# Substitutions in a minibinder against a Chloroflexota response regulator

The target was a DNA-binding response regulator from Chloroflexota. Its binding site combined a largely hydrophobic stretch of helix, a neighbouring strand with accessible backbone groups, the adjoining loops and charged residues from another helix.

Target sequence: MSDANIHPKILVIDDDPAQCDMIAETLSAEGYRVRKANSGAEGLELFKADPPDMVVVDFAMPAMNGIEFVTAMRAIETRRTLVLMVAGYAQGFLAALDVSGGVDSYLIKPILKHDLLARVADLFAGRF

Starting binder, 94 residues: SEELVELFNKLFDEFEEYIEEDGMSKKEYKEYIKEFLERLIEKLEEAGLIDEEFLRKFVQAIVDFLQKYGSKGISENFPSKLRKFIEEFFDDNQ

Backbone model:
């Protein structure tokens, strides 16, 4: 059952500002309400202040990587938040084998706009 | 190509023999799966059998498969399911 509002909220977390901007702009153009963070710590603060419907988070971030962010986020969420993780393929294999299961879907770099939009739509529709 | 399938079959046969060893923990099994997939990618690239677009699509497909079956990944039939999945991917993508 979808609990999505007219404009689902998405938090994009990526320490590369250019990639963060590209993902955020692509999702905003599709009608999603988007916030940006350039670190896991900033992402966690934004999550607490205004919990999103979905997080799009990069795996390879300094200080707090994407898996560590998801673990911390799951510990404080009040309802299940959808997680799309962006990763290089070496990290993608390891992360996908993680049975603790905090990530709903993965998108392997390089990010193509069509693939990003399709994955986000499938997640909101429950077709992951 | 014949070379792609031949290389894949060789590597997968070696992987299947290896994982049949007694006493393998769940953590060890996951590490062997990861190492096999990394080695497969490396060998396919070294042989010039795949390009970057194929590589991205292949890795994405494998990650989706692993995520779907990862919590179940220690079962007896997981290697045969993985093999079948990769064979079908090769058939679909030449």
């Amino acid at each position: 059952m979808s609990d999505a509002n007219i404009h689902p909220k998405i938090l994009v977390i990526d320490d590369d500002p250019a990639q963060c901007d590209m993902i955020a702009e692509t999702l905003s153009a599709e009608g999603y309400r988007v916030r940006k963070a350039n670190s896991g710590a900033e992402g966690l603060e934004l999550f607490k202040a205004d919990p999103p419907d979905m997080v799009v988070v990069d795996f390879a971030m300094p200080a707090m990587n994407g898996i560590e962010f998801v673990t911390a986020m799951r510990a404080i969420e009040t309802r299940r938040t959808l997680v799309l993780m962006v990763a290089g393929y070496a990290q993608g294999f390891l992360a996908a084998l993680d049975v603790s299961g905090g990530v709903d879907s993965y998108l392997i770099k390089p990010i193509l706009k069509h693939d990003l939009l399709a994955r986000v739509a499938d997640l909101f529709a429950g077709r992951f | 190509s014949e070379e792609l399938v031949e290389l894949f079959n060789k590597l997968f046969d070696e992987f299947e023999e290896y994982i049949e060893e007694d006493g393998m923990s769940k953590k060890e099994y996951k590490e062997y799966i990861k190492e096999f997939l990394e080695r497969l990618i490396e060998k396919l690239e070294e042989a010039g059998l795949i390009d970057e677009e194929f590589l991205r699509k292949f890795v994405q497909a494998i990650v989706d498969f692993l995520q779907k079956y990862g919590s179940k990944g220690i079962s007896e039939n997981f290697p045969s399911k993985l093999r079948k999945f990769i064979e079908e991917f090769f058939d679909d993508n030449q």

Binder helix 2 lay against the target's Phe93, Leu94 and Leu97, while helix 3 spanned from Phe93 to the strand carrying Tyr106 and Ile108. Of the residues named here, those numbered 89 or higher belong to the target and the rest to the binder. All structures and binding outcomes came from computation, and none was measured.

## Trial 1: L37Y and Q67E

Binder Leu37, which rested on target Phe93, became tyrosine. Gln67, which touched Tyr106 and hydrogen-bonded to the backbone of Val103 and Asp104, became glutamate. The pair was predicted to bind worse than the starting design. Tyr37 and Glu67 found backbone hydrogen bonds at Tyr89 and Tyr106, respectively, but binder Ile41 and Val59 lost contact with Phe93. Disturbed packing may have outweighed the new bonds.

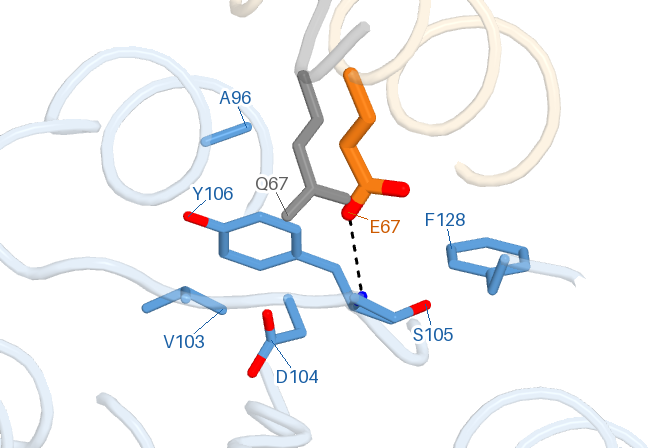
Q67E near target Val103, Asp104, Ser105 and Tyr106, with the old side chain in gray, the new one in orange and target residues in blue. Each close-up shows one of several predicted models, with close polar atoms joined by dashes; only those that persist from model to model count as bonds in the text.

## Trial 2: E45Q

Glutamine replaced binder Glu45, which only grazed target Tyr89. Predicted binding was about the same. Gln45 made no lasting contact, suggesting that this peripheral charge mattered little.

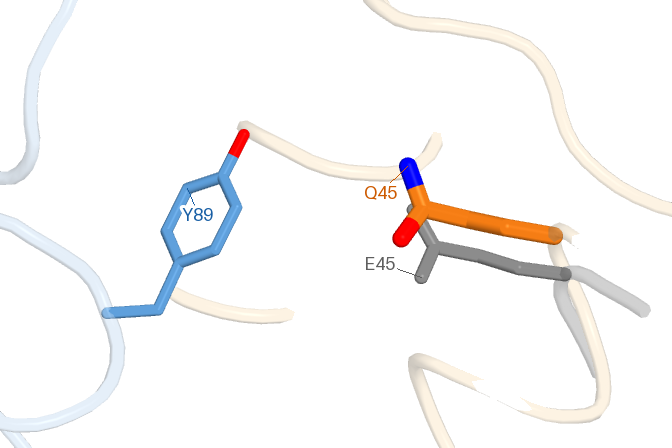
E45Q beside target Tyr89.

## Trial 3: V63W

Binder Val63, nestled among target Gly92, Phe93, Tyr106 and Ile108, became tryptophan. This variant was predicted to bind far worse. It could not be placed reliably on the target, probably because a space suited to valine had no room for an indole ring.

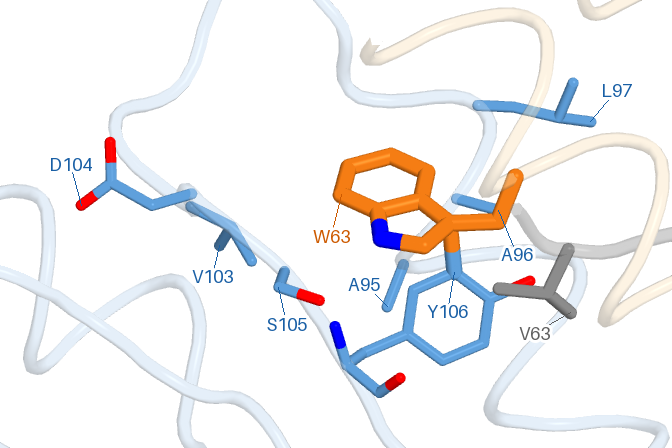
V63W with target Ala96, Leu97, Val103 and Tyr106.

## Trial 4: K34R and L66Q

Arginine replaced binder Lys34, which lay against target Leu94, and glutamine replaced Leu66, which touched Phe93 and Leu97. Far worse binding was predicted, and no dependable model of the complex emerged. A polar amide on the hydrophobic patch seemed a likelier cause than the conservative change to arginine, but neither was tested alone.

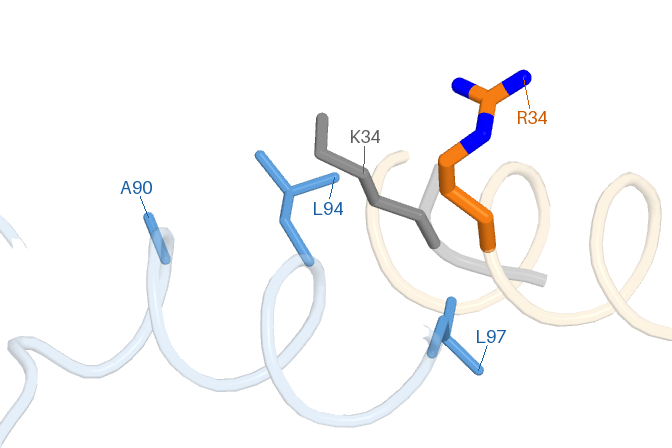
K34R near target Ala90, Leu94 and Leu97.

## Trial 5: V63F and D64F

Phenylalanine replaced both binder Val63, between the target's helix and strand, and Asp64, which formed a salt bridge with Arg119. The design was predicted to bind far worse, and its position on the target was uncertain. Together with V63W, this suggested crowding at position 63, although removing the salt bridge may also have contributed.

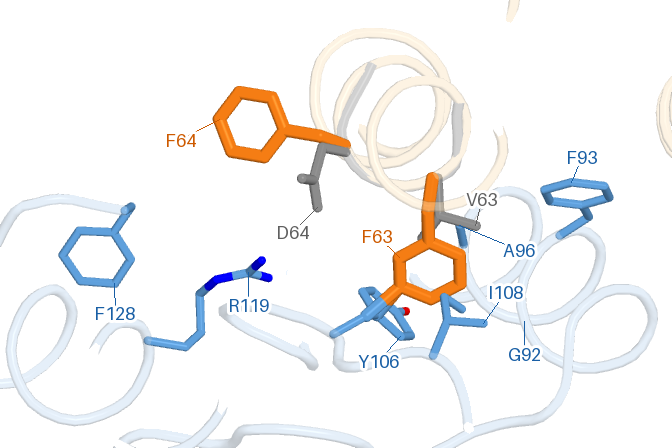
V63F and D64F with target Phe93, Tyr106, Ile108 and Arg119.

## Trial 6: I41M and Q67F

Binder Ile41, a neighbour of target Phe93, became methionine, while Gln67, bonded to the backbone of Val103 and Asp104, became phenylalanine. The prediction was for worse binding. Met41 reached Tyr89 as well as Phe93, and Phe67 lay against Val103, Asp104 and Tyr106 without hydrogen bonds. Covering polar backbone with a ring may have been costly, though methionine's part remained unknown.

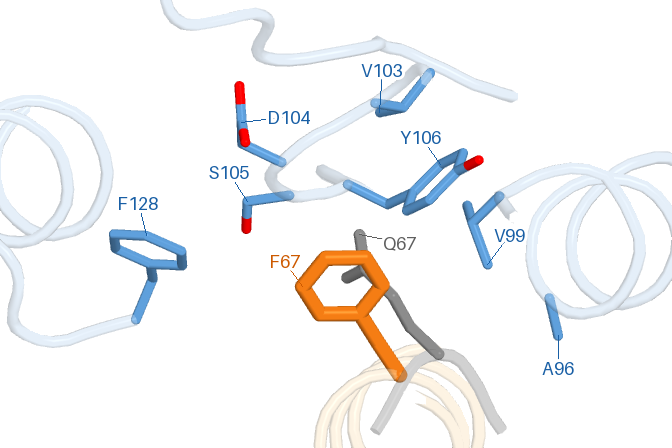
Q67F near target Val103, Asp104 and Tyr106.

## Trial 7: S71T

Binder Ser71, in glancing contact with target Val99, became threonine. The substitution left predicted binding essentially unchanged. Thr71 merely brushed Ala96, so its extra methyl group probably buried little surface.

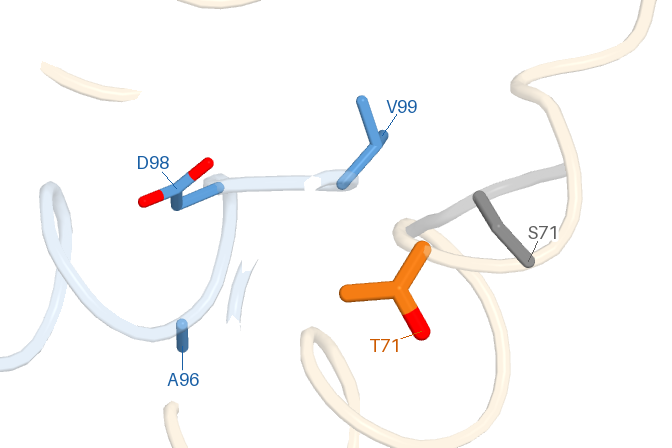
S71T with target Ala96, Asp98 and Val99.

## Trial 8: I33K

Lysine replaced binder Ile33, which leaned on target Leu97. The variant was predicted to bind worse. Lys33 held no steady contact, Val63 lost its contact with Gly92, and Gln67 lost its bond to Asp104. A flexible, charged side chain was apparently a poor partner for leucine.

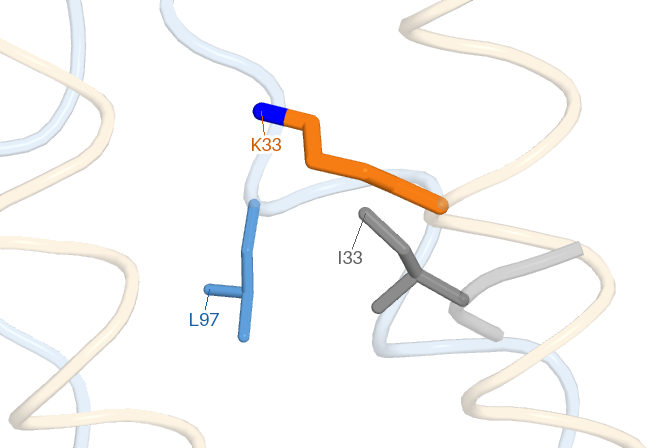
I33K beside target Leu97.

## Trial 9: I62D

Binder Ile62, one of the side chains surrounding target Phe93, became aspartate. Binding was predicted to be far worse, with no trustworthy arrangement of the two chains. Burying a carboxylate carries a high desolvation cost, which could have disrupted the interface or the binder's own fold.

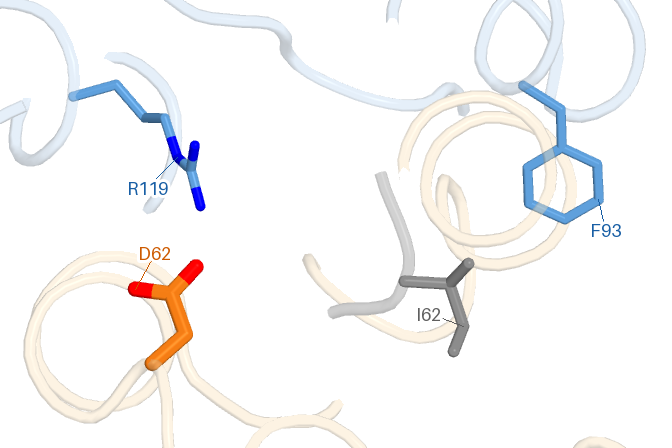
I62D, superimposed on the earlier design's pose, with target Phe93 and Arg119.

## Trial 10: K30S and I33V

Binder Lys30 became serine and Ile33 became valine. Both had touched target Leu97, and Lys30 had also hydrogen-bonded to its backbone. The pair was predicted to bind about as well as the running best. Ser30 scarcely reached Leu97, but Val33 stayed against it, suggesting that the hydrogen bond was dispensable here.

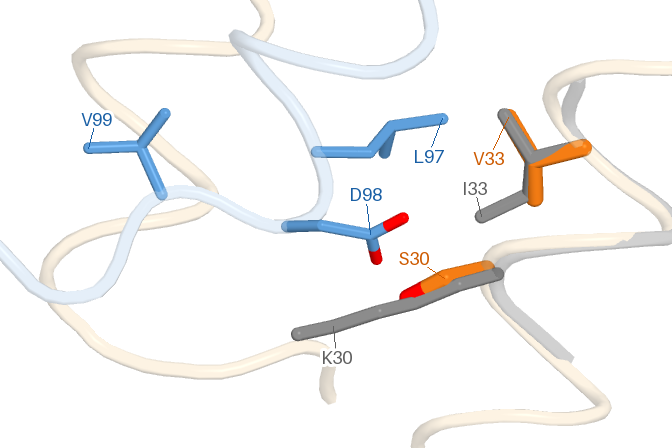
K30S and I33V near target Leu97, Asp98 and Val99.

## Trial 11: I33T and I41V

Threonine replaced binder Ile33, on target Leu97, and valine replaced Ile41, on Phe93. Predicted binding hardly moved, so the starting design remained the running best. Thr33 kept the Leu97 contact, and Val41 touched both Tyr89 and Phe93. Position 33 seemed to accept uncharged, beta-branched residues more readily than lysine.

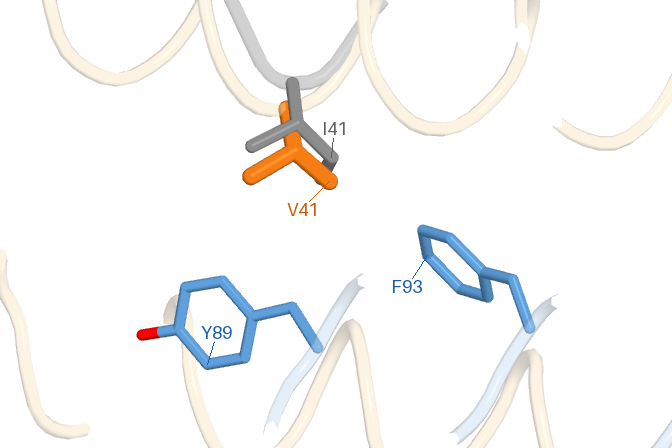
I41V with target Tyr89 and Phe93.

## Trial 12: E38V

Binder Glu38, which lay against target Phe93, became valine. This design was predicted to bind better and became the running best. Val38 touched Tyr89, Ala90 and Phe93. Elsewhere, binder Lys34 reached Phe93 and Lys30 gained a salt bridge with Asp98, while Leu55 left Tyr89. A compact hydrophobic group probably suited this aromatic patch better than a carboxylate did.

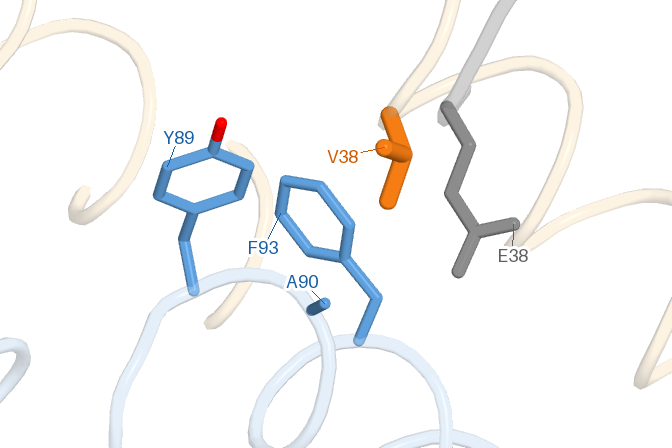
E38V with target Tyr89, Ala90 and Phe93.

## Trial 13: R56H and V59M

In the E38V design, binder Arg56 touched target Leu112 and formed a salt bridge with Asp115, while Val59 contacted Tyr89, Phe93 and Ile108. They became histidine and methionine, respectively. Better binding was predicted, and both substitutions were carried forward with E38V.

His56 hydrogen-bonded to the backbone of Ile108 and Pro110 and rested against both residues and Leu112. Met59 kept Tyr89 and Ile108 but not Phe93. The salt bridges to Asp115 and Asp98 disappeared, as did the contact between Val38 and Phe93. Histidine's close fit at the end of the strand may have outweighed these losses, but the gain could be assigned only to the pair.

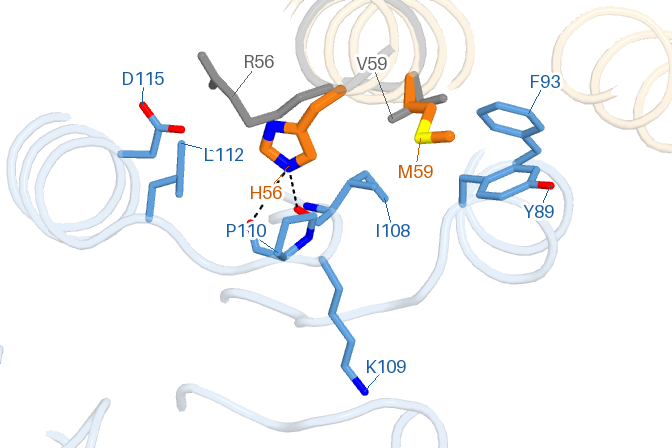
R56H and V59M among target Tyr89, Ile108, Pro110, Leu112 and Asp115.

## Trial 14: E31Q

Binder Glu31, at the fringe of target Leu94, became glutamine. The variant was predicted to bind much like the running best. Gln31 remained just as marginal, so this charge probably had little influence on the interface.

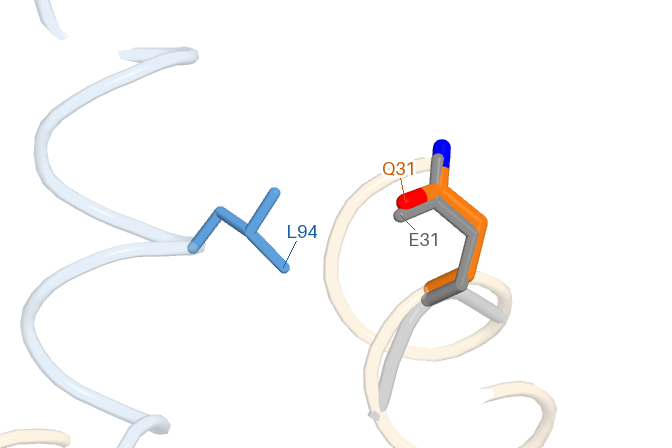
E31Q beside target Leu94.

## Trial 15: Q67A

Alanine replaced binder Gln67, which touched target Tyr106 and bonded to the backbone of Val103 and Asp104. There was no appreciable change in predicted binding. Ala67 retained only the Tyr106 contact, implying that the hydrogen bonds added little net benefit. The setbacks in trials 1 and 6 may therefore have come from the added charge or bulk, or from the accompanying substitutions.

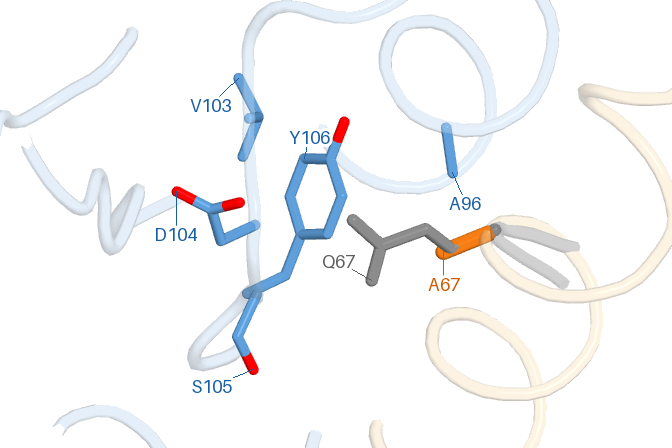
Q67A near target Val103, Asp104 and Tyr106.

## Trial 16: L37S and G70A

Binder Leu37, against target Phe93, became serine, and Gly70, which skimmed Ala96, Leu97 and Val99, became alanine. The result was predicted to bind far worse. Ser37 still touched Phe93 and Ala70 grazed Ala96, but Val38 lost Tyr89 and Ala90, and Met59 lost Ile108. Removing leucine's hydrophobic bulk may have loosened the surrounding packing, although this trial did not separate the two changes.

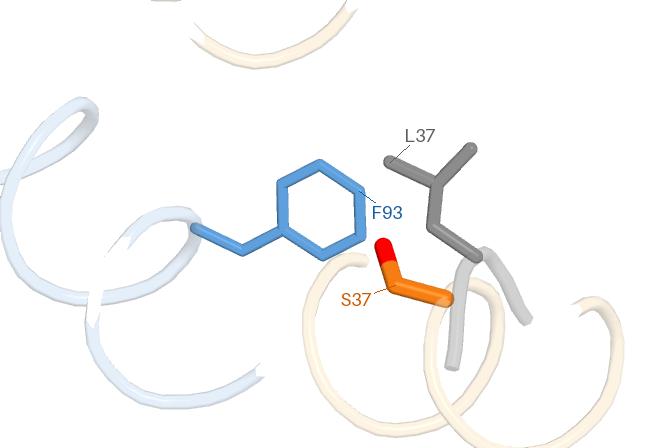
L37S beside target Phe93.

## Trial 17: D64S and Q67L

Serine replaced binder Asp64, the salt-bridge partner of target Arg119, and leucine replaced Gln67, which contacted Val103, Asp104 and Tyr106. Predicted binding was far worse. Ser64 hardly reached Arg119, Leu67 kept only Tyr106, and binder Gln60 no longer packed against Ile108. Since alanine had been tolerated at position 67, the lost salt bridge was a plausible cause, though a poor fit for leucine could not be excluded.

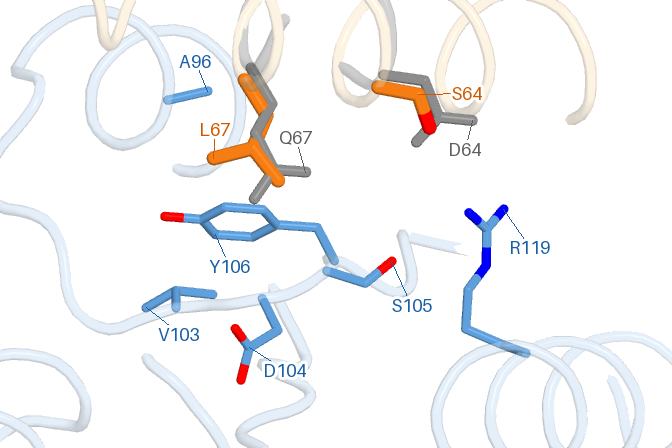
D64S and Q67L with target Val103, Asp104, Tyr106 and Arg119.

## Trial 18: K34A and F58L

Binder Lys34, which lay across target Phe93 and Leu94, became alanine. Phe58, which had no consistent target contact, became leucine. The pair was predicted to bind better and joined the running best. Ala34 kept both contacts, Leu58 stayed off the target, and Val38 regained Phe93. Removing a charge beside the hydrophobic patch or repacking the binder might have helped, but the contacts did not settle which.

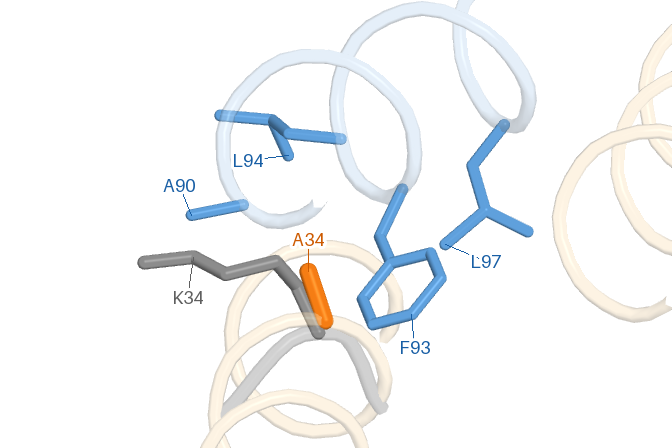
K34A with target Ala90, Phe93, Leu94 and Leu97.

## Trial 19: K10D and G70A

Binder Lys10, in helix 1 and without a regular target partner, became aspartate. Gly70, lightly touching target Leu97 and Val99, became alanine. The design was predicted to bind about equally well, and neither substitution was kept. Asp10 remained out of contact, while Ala70 settled against Leu97. This apparent tolerance of alanine pointed to L37S as the likelier problem in trial 16.

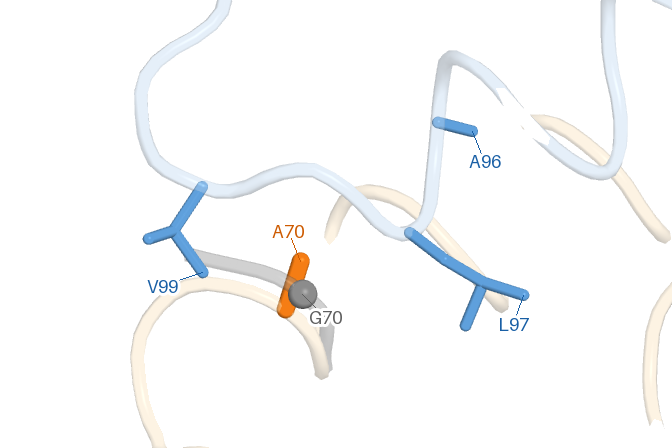
G70A near target Ala96, Leu97 and Val99.

## The final design: K34A, E38V, R56H, F58L and V59M

The best design overall came from trial 18. It was predicted to bind far better than the start, and its interface was modelled with confidence.

Final sequence: SEELVELFNKLFDEFEEYIEEDGMSKKEYKEYIAEFLVRLIEKLEEAGLIDEEFLHKLMQAIVDFLQKYGSKGISENFPSKLRKFIEEFFDDNQ

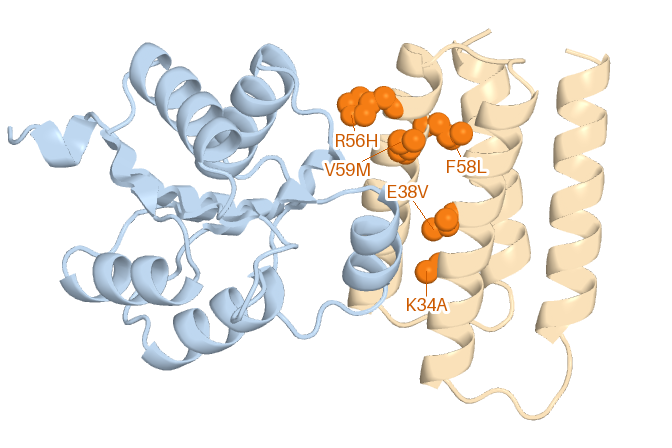
The final complex, with the target in pale blue, the binder in pale orange and the substituted side chains as orange spheres.

## What this target wanted from a binder

The predictions favored hydrophobic cover for target Tyr89, Phe93, Leu94 and Leu97, supplied by binder positions 33, 34, 37, 38, 41, 59, 62 and 66. Valine at 38 was the only gain traced to a single substitution, while alanine at 34 was favored together with leucine at 58. Position 33 accepted isoleucine, valine or threonine, and position 63, between the target's helix and strand, did best with compact valine.

Along the strand, the favored design used polar side chains to meet the target's backbone. Binder Gln60, which was never varied, bonded to Tyr106 and Ile108, and His56, introduced with Met59, bonded to Ile108 and Pro110. The salt bridge from binder Asp64 to target Arg119 appeared worth keeping, whereas position 67 accepted either glutamine or alanine.

The predictions argued against aromatic bulk at binder position 63, lysine at 33 and aspartate at 62. Paired substitutions also cautioned, less directly, against serine or tyrosine at 37, glutamine at 66, and acidic or large hydrophobic residues at 67. Conservative changes at rim positions 31, 45 and 71 offered no predicted benefit.